Designing a binder for an ABC transporter related protein, one mutant at a time

Some protein surfaces ask a binder for one thing. This one asks for several at once. The target is an ABC transporter related protein, from a family that uses ATP to power work such as moving molecules across membranes. The site mixes greasy residues (Leu47, Ile53, Ile86, Phe88, Leu94, Leu105, Phe109) with charged ones (Glu73, Arg80, Asp101, Asp108, Arg154), and a loop around His92 runs beside them. A binder has to cover the grease without leaving the charges unanswered. All the structures here are predicted, and so is every verdict on binding; nothing was measured.

Target sequence: MRLRDVSRDYDAGGRRFAALRGVHLDVRRGESVAVVGRSGSGKSTLLNLLTGIDRPTTGTIDVGGAALHAMSEGALTAWRGRHVGIVFQQFHLLPTLSVADNVLLAMDFVGVIPARERRTRALHLLDRVGLADHAAKPPGALSGGEQQRAAVARALANDPSLLVADEPTGNLDSRTSDAIVALLLEQVAGGRTLLVVTHDAAIASRLGRTVTLDDGRVARDTVPNVLHAS

The starting design is a small helical protein of 85 residues.

Starting design: MNKEIIEKFIKEAKEYLKNEEDVKIVSDILEEAYEKFKDDPEGFFDQVVEEVQEKFSEKGDKKALRKVLAFIQDYVLQFVMLSSS

Here is the predicted structure of the unmutated complex.
Amino acid sequence: MRLRDVSRDYDAGGRRFAALRGVHLDVRRGESVAVVGRSGSGKSTLLNLLTGIDRPTTGTIDVGGAALHAMSEGALTAWRGRHVGIVFQQFHLLPTLSVADNVLLAMDFVGVIPARERRTRALHLLDRVGLADHAAKPPGALSGGEQQRAAVARALANDPSLLVADEPTGNLDSRTSDAIVALLLEQVAGGRTLLVVTHDAAIASRLGRTVTLDDGRVARDTVPNVLHAS
Amino acid sequence: MNKEIIEKFIKEAKEYLKNEEDVKIVSDILEEAYEKFKDDPEGFFDQVVEEVQEKFSEKGDKKALRKVLAFIQDYVLQFVMLSSS
């Protein structure tokens, strides 16, 4: 993904607020990147732009050959459904559906997986995240760590090239948090890119690169060893 | 949270669901939840899910319920993301 001179301004009560201020950022396919910074530094705004949920005020955003800044709303919605998986701090599992149905429903919305294959795929994804025996259960029967594993399976439903996590361990103890981060890092294999927004330095240190935001700007960016070796 | 995001969700609901009765039910739920939970994205999500399940279960239309829940899972999550900026 490539950002060039990206800014995002909001107008709240006639007052302009610059959430991002001329951001430049290049992330290669297959990287794992932590985005860190204080509250109000622009982390969530950056995440929303990279996922196509929001649009930049100025600048360009290219993700996997898609020029997000130039796409229509309908094209952004279709691109996001096919190419982006999102894991949130809150699990947002539908409480009256089984764990398997929560995963399957993400495929139903996007509609790119053949209907006859969706349930088998949902069960396979749940097995891969260690929830094979929980597929028929409602989310409320799961621990927080198990619910987050289910949310990871849901995020993988449409085989996204970009996996984004927003404070994915914020509601978990340290041992469970380590397991969830390990699960997310496993998904980088096969060319998938991982972006993790976190304020936890211990979590950030496990990723291949750290981008620090301060007041809407990139204050620091650690470069992968491969980029420095040449 | 601003009202324009709810108007966007209603527009997307119309394009996705295509059934005018279903769109009306969903639109009313979204608008009511916004008025009650405009500063509470998690409360908004919980209320929308609860009301969708109640209204469509009373209707007895399991296909409609599933389709509406798919829409809510995707678009209500977008709302939570934008509200966190």
């Amino acid at each position: 993904m490539r950002l060039r001179d990206v800014s995002r301004d909001y107008d709240a009560g006639g007052r302009r607020f610059a959430a991002l201020r001329g951001v430049h950022l290049d992330v290669r396919r297959g990287e794992s990147v932590a985005v860190v910074g204080r509250s109000g530094s622009g982390k969530s705004t950056l995440l929303n732009l990279l996922t196509g949920i929001d649009r930049p005020t100025t600048g360009t955003i290219d993700v996997g050959g898609a020029a997000l800044h130039a796409m229509s709303e309908g094209a952004l919605t279709a691109w996001r459904g096919r190419h982006v998986g999102i894991v949130f701090q809150q699990f947002h599992l539908l409480p009256t559906l089984s764990v398997a149905d929560n995963v399957l429903l993400a495929m139903d919305f996007v509609g790119v997986i053949p209907a006859r294959e969706r349930r088998t795929r949902a069960l396979h994804l749940l097995d891969r995240v260690g929830l094979a025996d929980h597929a028929a259960k409602p989310p409320g029967a799961l621990s927080g760590g198990e619910q987050q594993r289910a949310a990871v399976a849901r995020a993988l439903a449409n085989d996204p090239s970009l996996l984004v996590a927003d404070e994915p361990t914020g509601n978990l103890d340290s041992r469970t948090s380590d397991a969830i981060v390990a699960l997310l890092l496993e998904q980088v294999a096969g060319g998938r890119t991982l972006l993790v927004v976190t304020h936890d330095a211990a979590i950030a240190s496990r990723l291949g690169r750290t981008v620090t935001l301060d007041d809407g700007r990139v204050a620091r960016d650690t470069v992968p060893n491969v980029l420095h070796a040449s | 949270m601003n009202k324009e995001i709810i108007e966007k969700f209603i527009k997307e609901a119309k394009e996705y669901l295509k059934n005018e009765e279903d769109v009306k039910i969903v639109s009313d739920i979204l608008e009511e939840a916004y008025e009650k939970f405009k500063d509470d994205p998690e409360g908004f999500f919980d209320q929308v899910v609860e009301e969708v399940q109640e209204k469509f279960s009373e209707k007895g239309d399991k296909k409609a319920l599933r389709k509406v829940l798919a829409f809510i899972q995707d678009y209500v999550l977008q709302f939570v993301m934008l509200s966190s900026s």

Its fourth helix lies along much of the site. There, Arg66 pairs with the target's Asp101 and Asp108, Gln73 hydrogen-bonds to the backbone of Asn102, and Met81 sits among Leu47, Ile53, Ile86 and Phe88. Helix 1 adds Lys8, paired with Glu73, and Tyr16, against Phe109. Helix 3 reaches the loop through Glu42, Phe45, Val49 and Gln53. Each mutant below is built from the best design so far and compared with it.

The first mutant is Arg66Gln + Val80Thr. Arg66 makes the salt bridges to Asp101 and Asp108, while Val80, near the end of helix 4, lightly brushes His92. The predicted binding outlook for this pair is likely negative, and strongly so, and the starting design stays the best. Gln66 keeps only faint contact with the target's Leu105 and Asp108, and Thr80 only grazes Phe88 and His92. The likely reason is the loss of a positive charge facing two acids, though the pair doesn't isolate it.

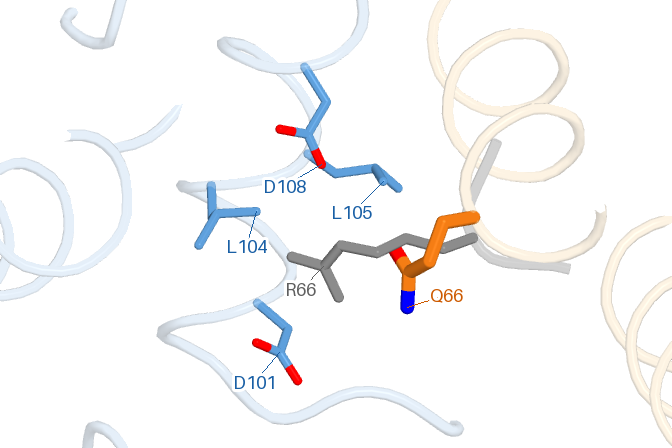
Arg66Gln in close-up, with the old side chain in gray, the new one in orange and the target's Asp101, Leu104, Leu105 and Asp108 in blue. Each close-up shows one of several predicted models, with close polar atoms joined by dashes; the text counts only contacts that most of the models share.

Next comes Asp22Asn + Tyr75Met. Asp22, on helix 2, has no steady contact with the target; Tyr75, on helix 4, lies against Thr77 and Phe109. Should both mutations be adopted, the target is predicted to be held about equally tightly, so the best design doesn't change. Met75 loses both of Tyr75's contacts, and Asn22 gains none. Perhaps the tyrosine contributed little where it was.

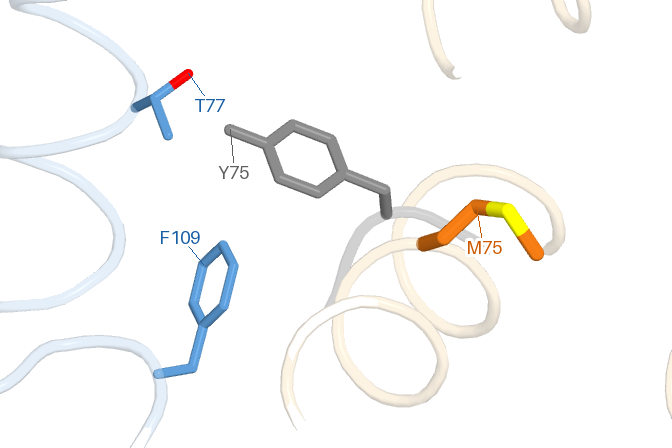
Tyr75Met beside the target's Thr77 and Phe109.

Glu12Gln + Val76Lys changes two residues, on helix 1 and helix 4, that both lack steady contact with the target. Relative to the best design so far, this mutant is predicted to bind better, and it becomes the new best. Lys76 now rests against His92, while Gln12 still touches nothing steadily. Nearby, Leu69 meets Leu105 and Ala70 meets Asp108. A longer side chain at position 76 plausibly helps by reaching the loop, but the two mutations were not tested apart.

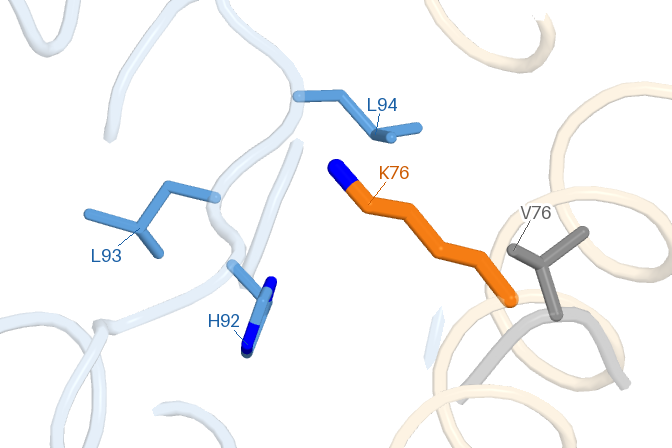
Val76Lys beside the target's His92, Leu93 and Leu94.

Glu42Gly + Leu77Asn follows. Glu42, on helix 3, hydrogen-bonds to His92; Leu77, on helix 4, covers Phe88 and Arg154. The predicted binding outlook is likely negative, by a wide margin, and the best design stays put. Gly42 has no side chain to offer His92, and Asn77 keeps Phe88 but loses Arg154. A polar side chain is probably a poor match for Phe88, though either mutation could be to blame.

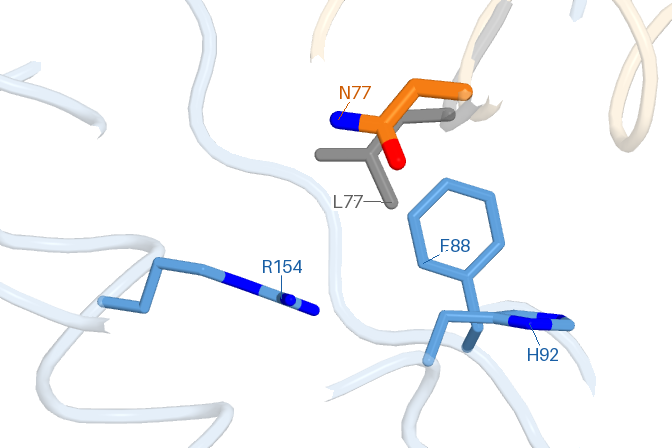
Leu77Asn beside the target's Phe88, His92 and Arg154.

Leu69Tyr + Leu77Phe puts rings at two leucine positions on helix 4. Leu69 sits on Leu105, and Leu77 again on Phe88 and Arg154. Should the pair be adopted, the target is expected to be held far more weakly, so it is dropped. Yet Tyr69 keeps Leu105 and adds Leu97, and Phe77 keeps both old contacts. Elsewhere, Gln53 loses its hydrogen bond to Thr96 and Val49 slides from Leu94 to Thr96. The bulk of two rings may disturb the fit, but the contacts don't settle it.

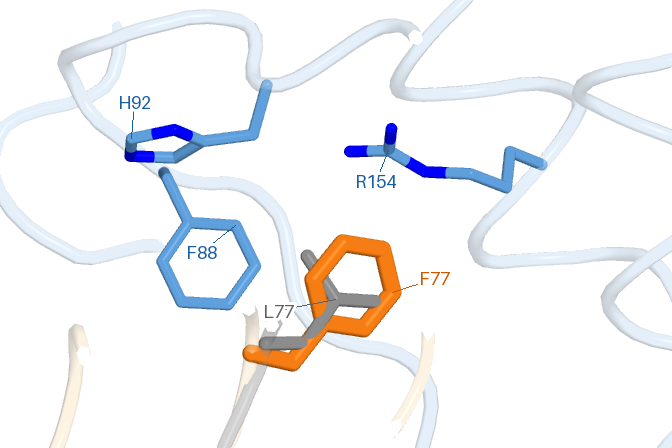
Leu77Phe beside the target's Phe88, His92 and Arg154.

Glu42Lys + Arg66Gln returns to two positions already seen. In the best design so far, Glu42 hydrogen-bonds to His92 and Arg66 forms a salt bridge with Asp108. Relative to that design, the mutant is predicted to bind worse, and it isn't carried forward. Lys42 finds no steady partner, while Gln66 manages a hydrogen bond to Asp108. An uncharged glutamine is likely a weaker answer to an acid than arginine, although the loss at position 42 may count too.

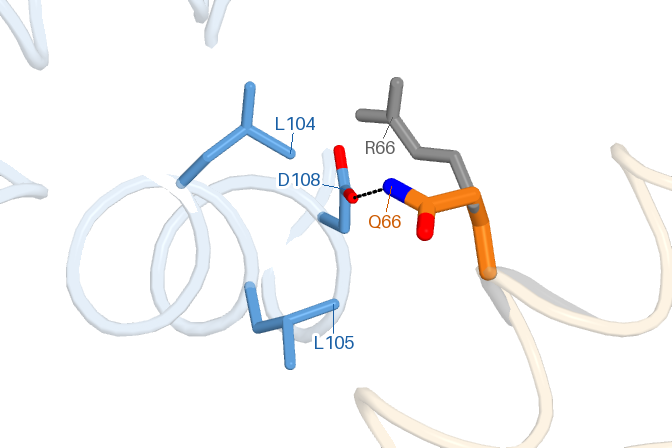
Arg66Gln beside the target's Leu104, Leu105 and Asp108.

Leu82Phe + Ser85Gln works at the end of the chain. Leu82 touches Ile53, and Ser85 just grazes Ser44. The predicted binding outlook is likely neutral, and the best design is kept. Phe82 holds Ile53 and adds Asp54; Gln85 hydrogen-bonds to the target's Tyr10 and also touches Asn48. These extra contacts bring no predicted gain, perhaps because they lie at the edge of the interface.

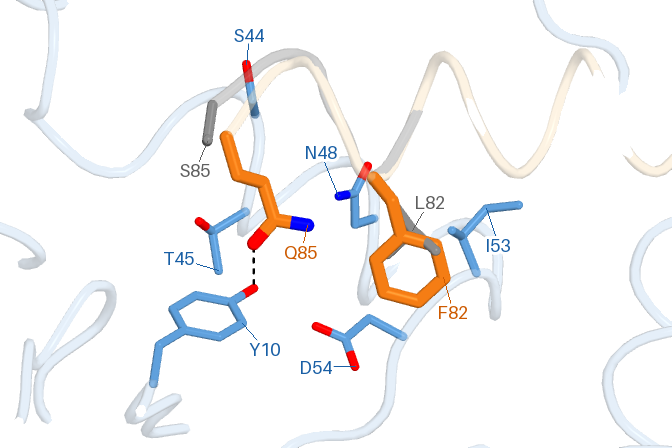
Leu82Phe and Ser85Gln beside the target's Tyr10, Ser44, Thr45, Asn48, Ile53 and Asp54.

Ala70Met + Gln73Glu moves to the middle of helix 4. Ala70 nestles against Leu105, Asp108 and Phe109. Gln73 touches Leu94, and its side chain hydrogen-bonds to the backbone of Asn102 and Ala106. With both mutations adopted, the target is predicted to be held far more weakly, and the best design stands. The model no longer settles on a trustworthy arrangement of the two proteins, so there are no new contacts to read. Methionine's extra bulk or glutamate's added charge could each be responsible.

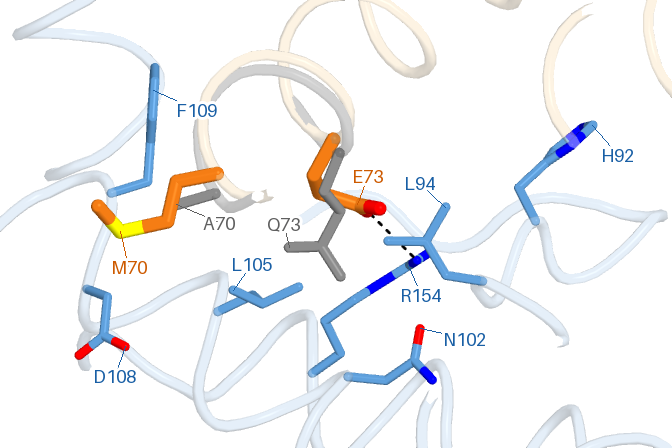
Ala70Met and Gln73Glu beside the target's His92, Leu94, Asn102, Leu105, Asp108, Phe109 and Arg154.

Asp74Glu + Leu77His comes next. Asp74 lies against Phe109, and Leu77 against Phe88 and Arg154. Relative to the best design so far, the mutant is predicted to bind about the same, and it is set aside. Glu74 keeps Phe109 and forms a salt bridge with the target's Arg80. His77 keeps both old contacts and adds a hydrogen bond to the backbone of His92. Meanwhile Gln73 loses Leu94 and the backbone of Ala106, so gains and losses may cancel.

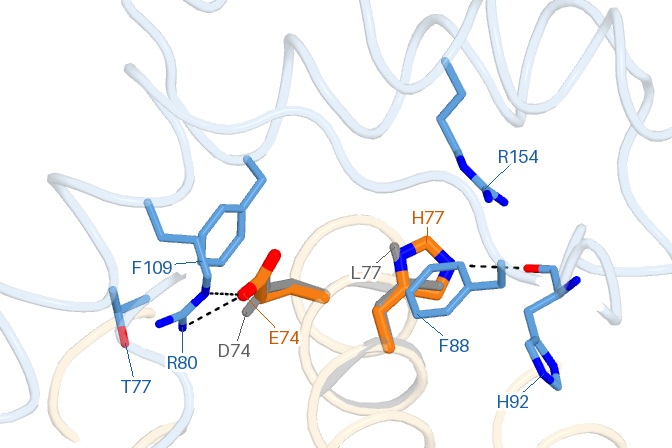
Asp74Glu and Leu77His beside the target's Thr77, Arg80, Phe88, His92, Phe109 and Arg154.

In Asp46Asn + Leu82Ala, Asp46, on helix 3, touches Pro95, and Leu82 touches Ile53. The predicted binding outlook is likely neutral, and the best design doesn't change. Asn46 keeps its proline, while Ala82 is left with a faint brush against Asn48 and Ile53. The large side chain at position 82 probably adds little, since cutting it back costs nothing visible here.

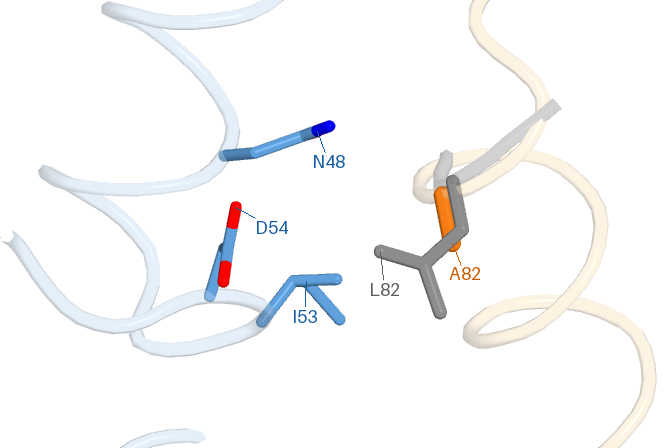
Leu82Ala beside the target's Asn48, Ile53 and Asp54.

Gln12Glu + Gln73Val restores the original residue at position 12, which has no steady contact, and replaces the glutamine that touches Leu94 and hydrogen-bonds to the backbone of Asn102 and Ala106. Should the two be adopted, the target is predicted to be held much more weakly, so they are not kept. Val73 still touches Leu94 but cannot make either hydrogen bond. That lost polarity is the likeliest cause, though Lys76 also lets go of His92.

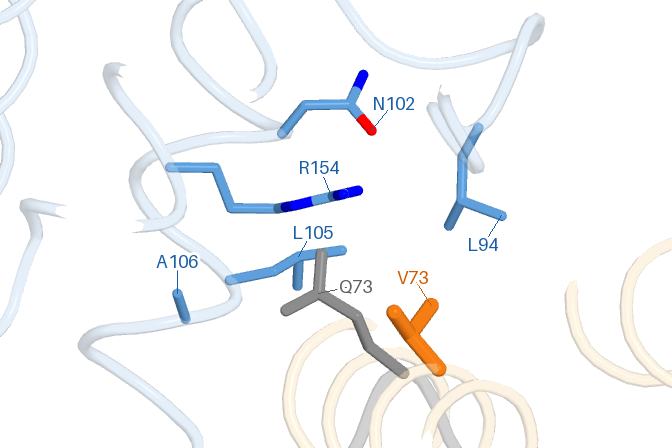
Gln73Val beside the target's Leu94, Asn102, Leu105, Ala106 and Arg154.

Tyr16Asn + Val49Leu touches helices 1 and 3. Tyr16 lies on Phe109 and hydrogen-bonds to its backbone, while Val49 covers Leu94. Relative to the best design so far, this mutant is predicted to bind far worse, and it goes no further. Leu49 keeps Leu94, but Asn16 leaves Phe109 for Gly74, where it hydrogen-bonds to the backbone. The loss of an aromatic partner for Phe109 is the likely reason, although the pair leaves some doubt.

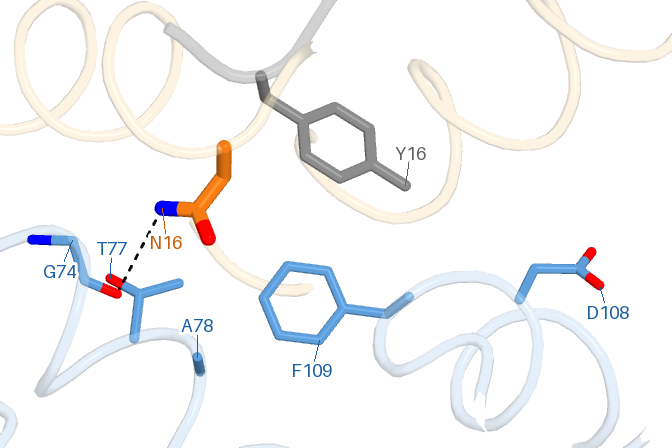
Tyr16Asn beside the target's Gly74, Thr77, Ala78, Asp108 and Phe109.

Val80Ala + Met81Leu sits near the end of helix 4. Val80 touches Phe88 and His92. Met81 reaches Leu47, Asn48, Thr51, Ile53, Ile86 and Phe88, and its backbone hydrogen-bonds to Asn48. The predicted binding outlook is likely positive, and this mutant becomes the best design so far. Ala80 keeps both contacts. Leu81 keeps the backbone hydrogen bond and its hold on Ile53, Ile86 and Phe88, but gives up Leu47 and Thr51. Fewer contacts don't explain a gain; less bulk may simply fit better.

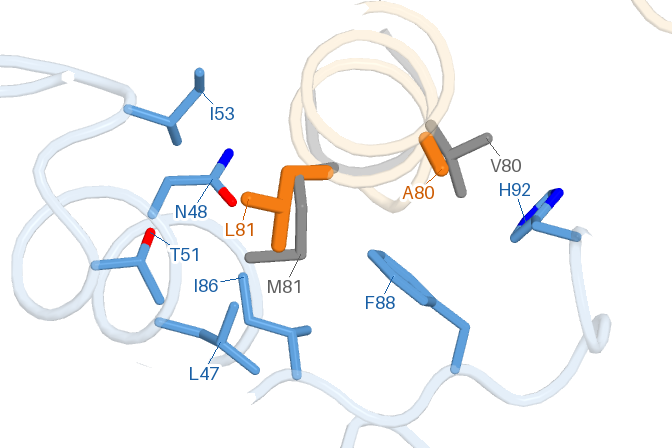
Val80Ala and Met81Leu beside the target's Leu47, Asn48, Thr51, Ile53, Ile86, Phe88 and His92.

Gln73Arg + Asp74Ser changes two neighbors. Gln73 touches Leu94 and hydrogen-bonds to the backbone of Asn102 and Ala106; Asp74 lies on Phe109. Should they be adopted, the target is expected to be held far more weakly, and the best design remains. Ser74 keeps Phe109. Arg73 touches Leu94, Leu105 and Ala106, but it loses both hydrogen bonds and comes close to the target's Arg154. Two positive charges side by side probably hurt.

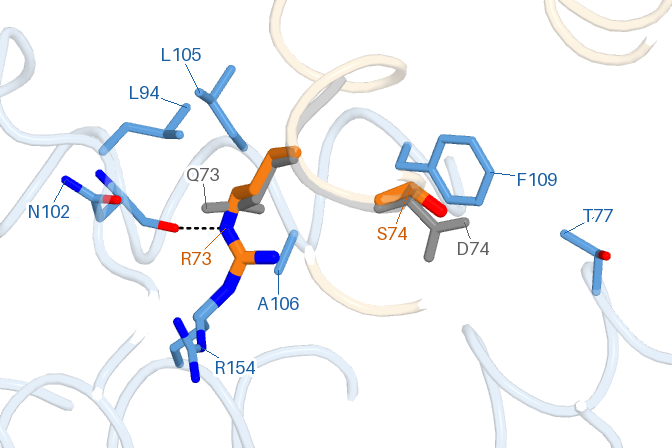
Gln73Arg and Asp74Ser beside the target's Thr77, Leu94, Asn102, Leu105, Ala106, Phe109 and Arg154.

Asp74Arg + Gln78Asp rearranges charge on helix 4. Asp74 lies on Phe109, and Gln78 on Ile53. Relative to the best design so far, the mutant is predicted to bind about the same, and it is not adopted. Arg74 stays on Phe109 but sits near the target's Arg80, while Asp78 keeps Ile53 and forms a salt bridge with that same arginine. The repulsion and the attraction may offset each other.

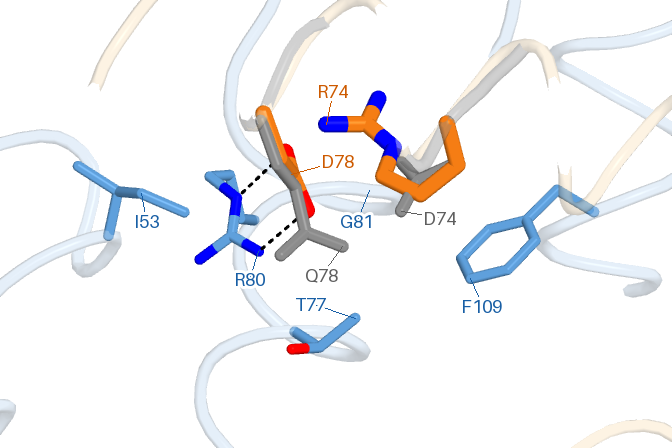
Asp74Arg and Gln78Asp beside the target's Ile53, Thr77, Arg80, Gly81 and Phe109.

Leu30Met + Gln78Asp tries the same aspartate with a different partner. Leu30, on helix 2, has no steady contact with the target; Gln78 touches Ile53. The predicted binding outlook is likely neutral, so the best design is unchanged. Met30 also stays clear of the target, and Asp78 again keeps Ile53 and pairs with Arg80. The contacts don't say why a new salt bridge yields no predicted gain.

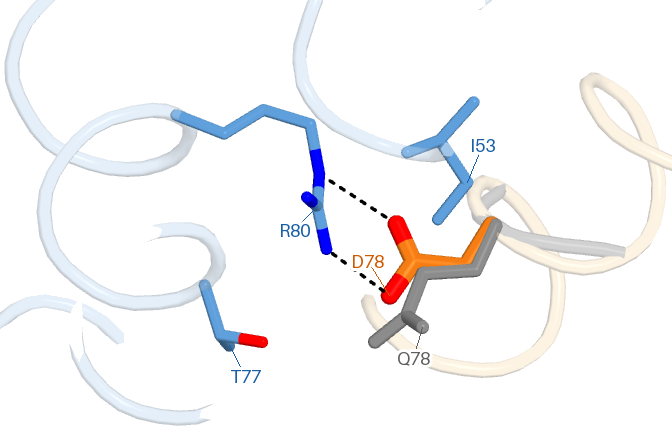
Gln78Asp beside the target's Ile53, Thr77 and Arg80.

Leu69Gly + Leu81Phe alters two leucines on helix 4. Leu69 covers Leu105. Leu81 covers Ile53, Ile86 and Phe88, with its backbone hydrogen-bonded to Asn48. With both mutations in place, the target is predicted to be held far more weakly, and they are not carried forward. Gly69 only skims Leu94 and Leu105. Phe81 keeps its greasy neighbors and touches Asn48, but the backbone hydrogen bond is gone. Losing the side chain at 69 and adding bulk at 81 are both plausible causes.

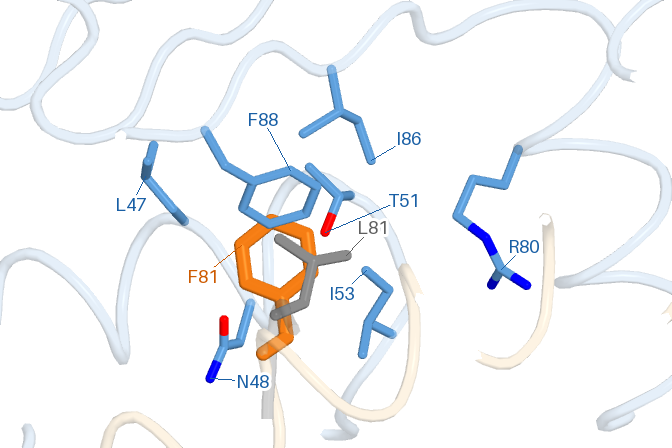
Leu81Phe beside the target's Leu47, Asn48, Thr51, Ile53, Arg80, Ile86 and Phe88.

Arg66Tyr + Leu81Val replaces the arginine paired with Asp108 and the leucine set among Ile53, Ile86 and Phe88. Relative to the best design so far, the mutant is predicted to bind worse, so that design stands. Tyr66 has only slight contact with Asp101, Leu105 and Asp108. Val81 gains Leu47 but loses Ile86 and the backbone hydrogen bond to Asn48. The missing positive charge at position 66 likely matters, but the change at 81 may share the blame.

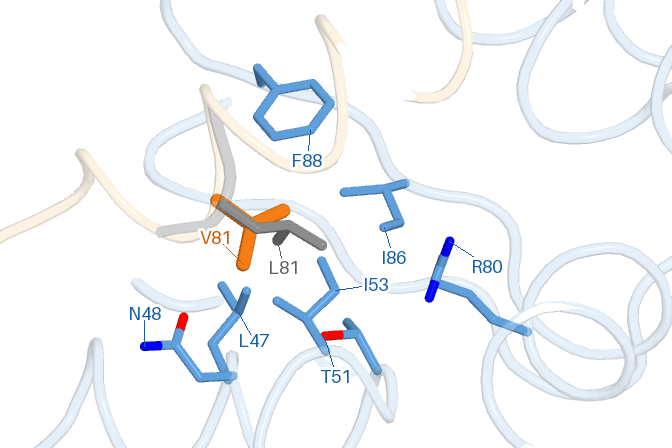
Leu81Val beside the target's Leu47, Asn48, Thr51, Ile53, Arg80, Ile86 and Phe88.

The overall best is therefore the Val80Ala + Met81Leu mutant, which also carries Glu12Gln and Val76Lys. It is predicted to bind better than the starting design, through an interface the model places with confidence.

Final design: MNKEIIEKFIKQAKEYLKNEEDVKIVSDILEEAYEKFKDDPEGFFDQVVEEVQEKFSEKGDKKALRKVLAFIQDYKLQFALLSSS

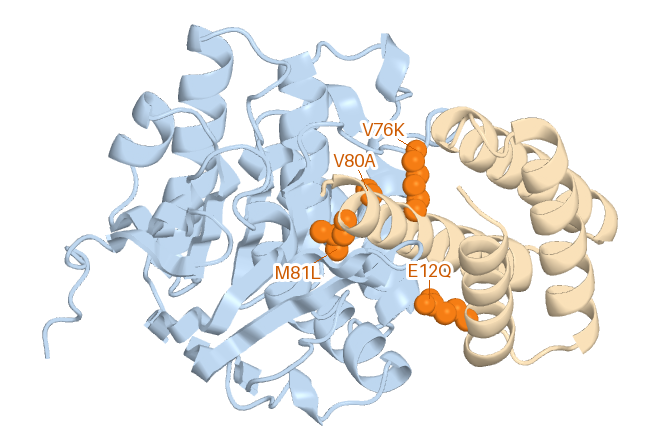
The whole final complex, with the target in pale blue, the binder in pale orange and the side chains that differ from the start as orange spheres.

What does this target want from a binder? The predictions favor a helix that combines grease with well-placed polarity. Position 73 has the most consistent record: glutamine, which can hydrogen-bond to the backbone of Asn102 and Ala106, is favored over glutamate, valine and arginine, each of which appears in a mutant predicted to be much weaker. Position 66 favors arginine, facing Asp108; glutamine and tyrosine there always come with a predicted loss. Every one of these mutants carries a second mutation, so the pattern is suggestive, not proof.

The greasy positions want the right size as well as the right character. Leucine is favored at 69, against Leu105, over both tyrosine and glycine. At 81, the predictions favor leucine over phenylalanine or valine, and it arrived in a pair predicted to improve on the methionine version. At 77, leucine looks safer than asparagine or phenylalanine, though histidine is tolerated in one pair. Tyrosine at 16 suits Phe109, and small alanines at 70 and 80 sit in the best design. Lysine at 76 and glutamate at 42 both seem useful near His92, with the same caution about paired mutations.

Other places are forgiving. Position 82 accepts phenylalanine or alanine, 75 accepts methionine, and 78 accepts aspartate, all without a clear predicted change. What the predictions advise against is removing the charge that faces Asp108, placing a positive charge at 73 near Arg154, or putting large aromatic rings at 69 or 81, though those rings were only seen in pairs. Nor is it safe to count contacts: some mutants gain them with no predicted benefit, and one of the predicted improvements comes with fewer at the mutated position.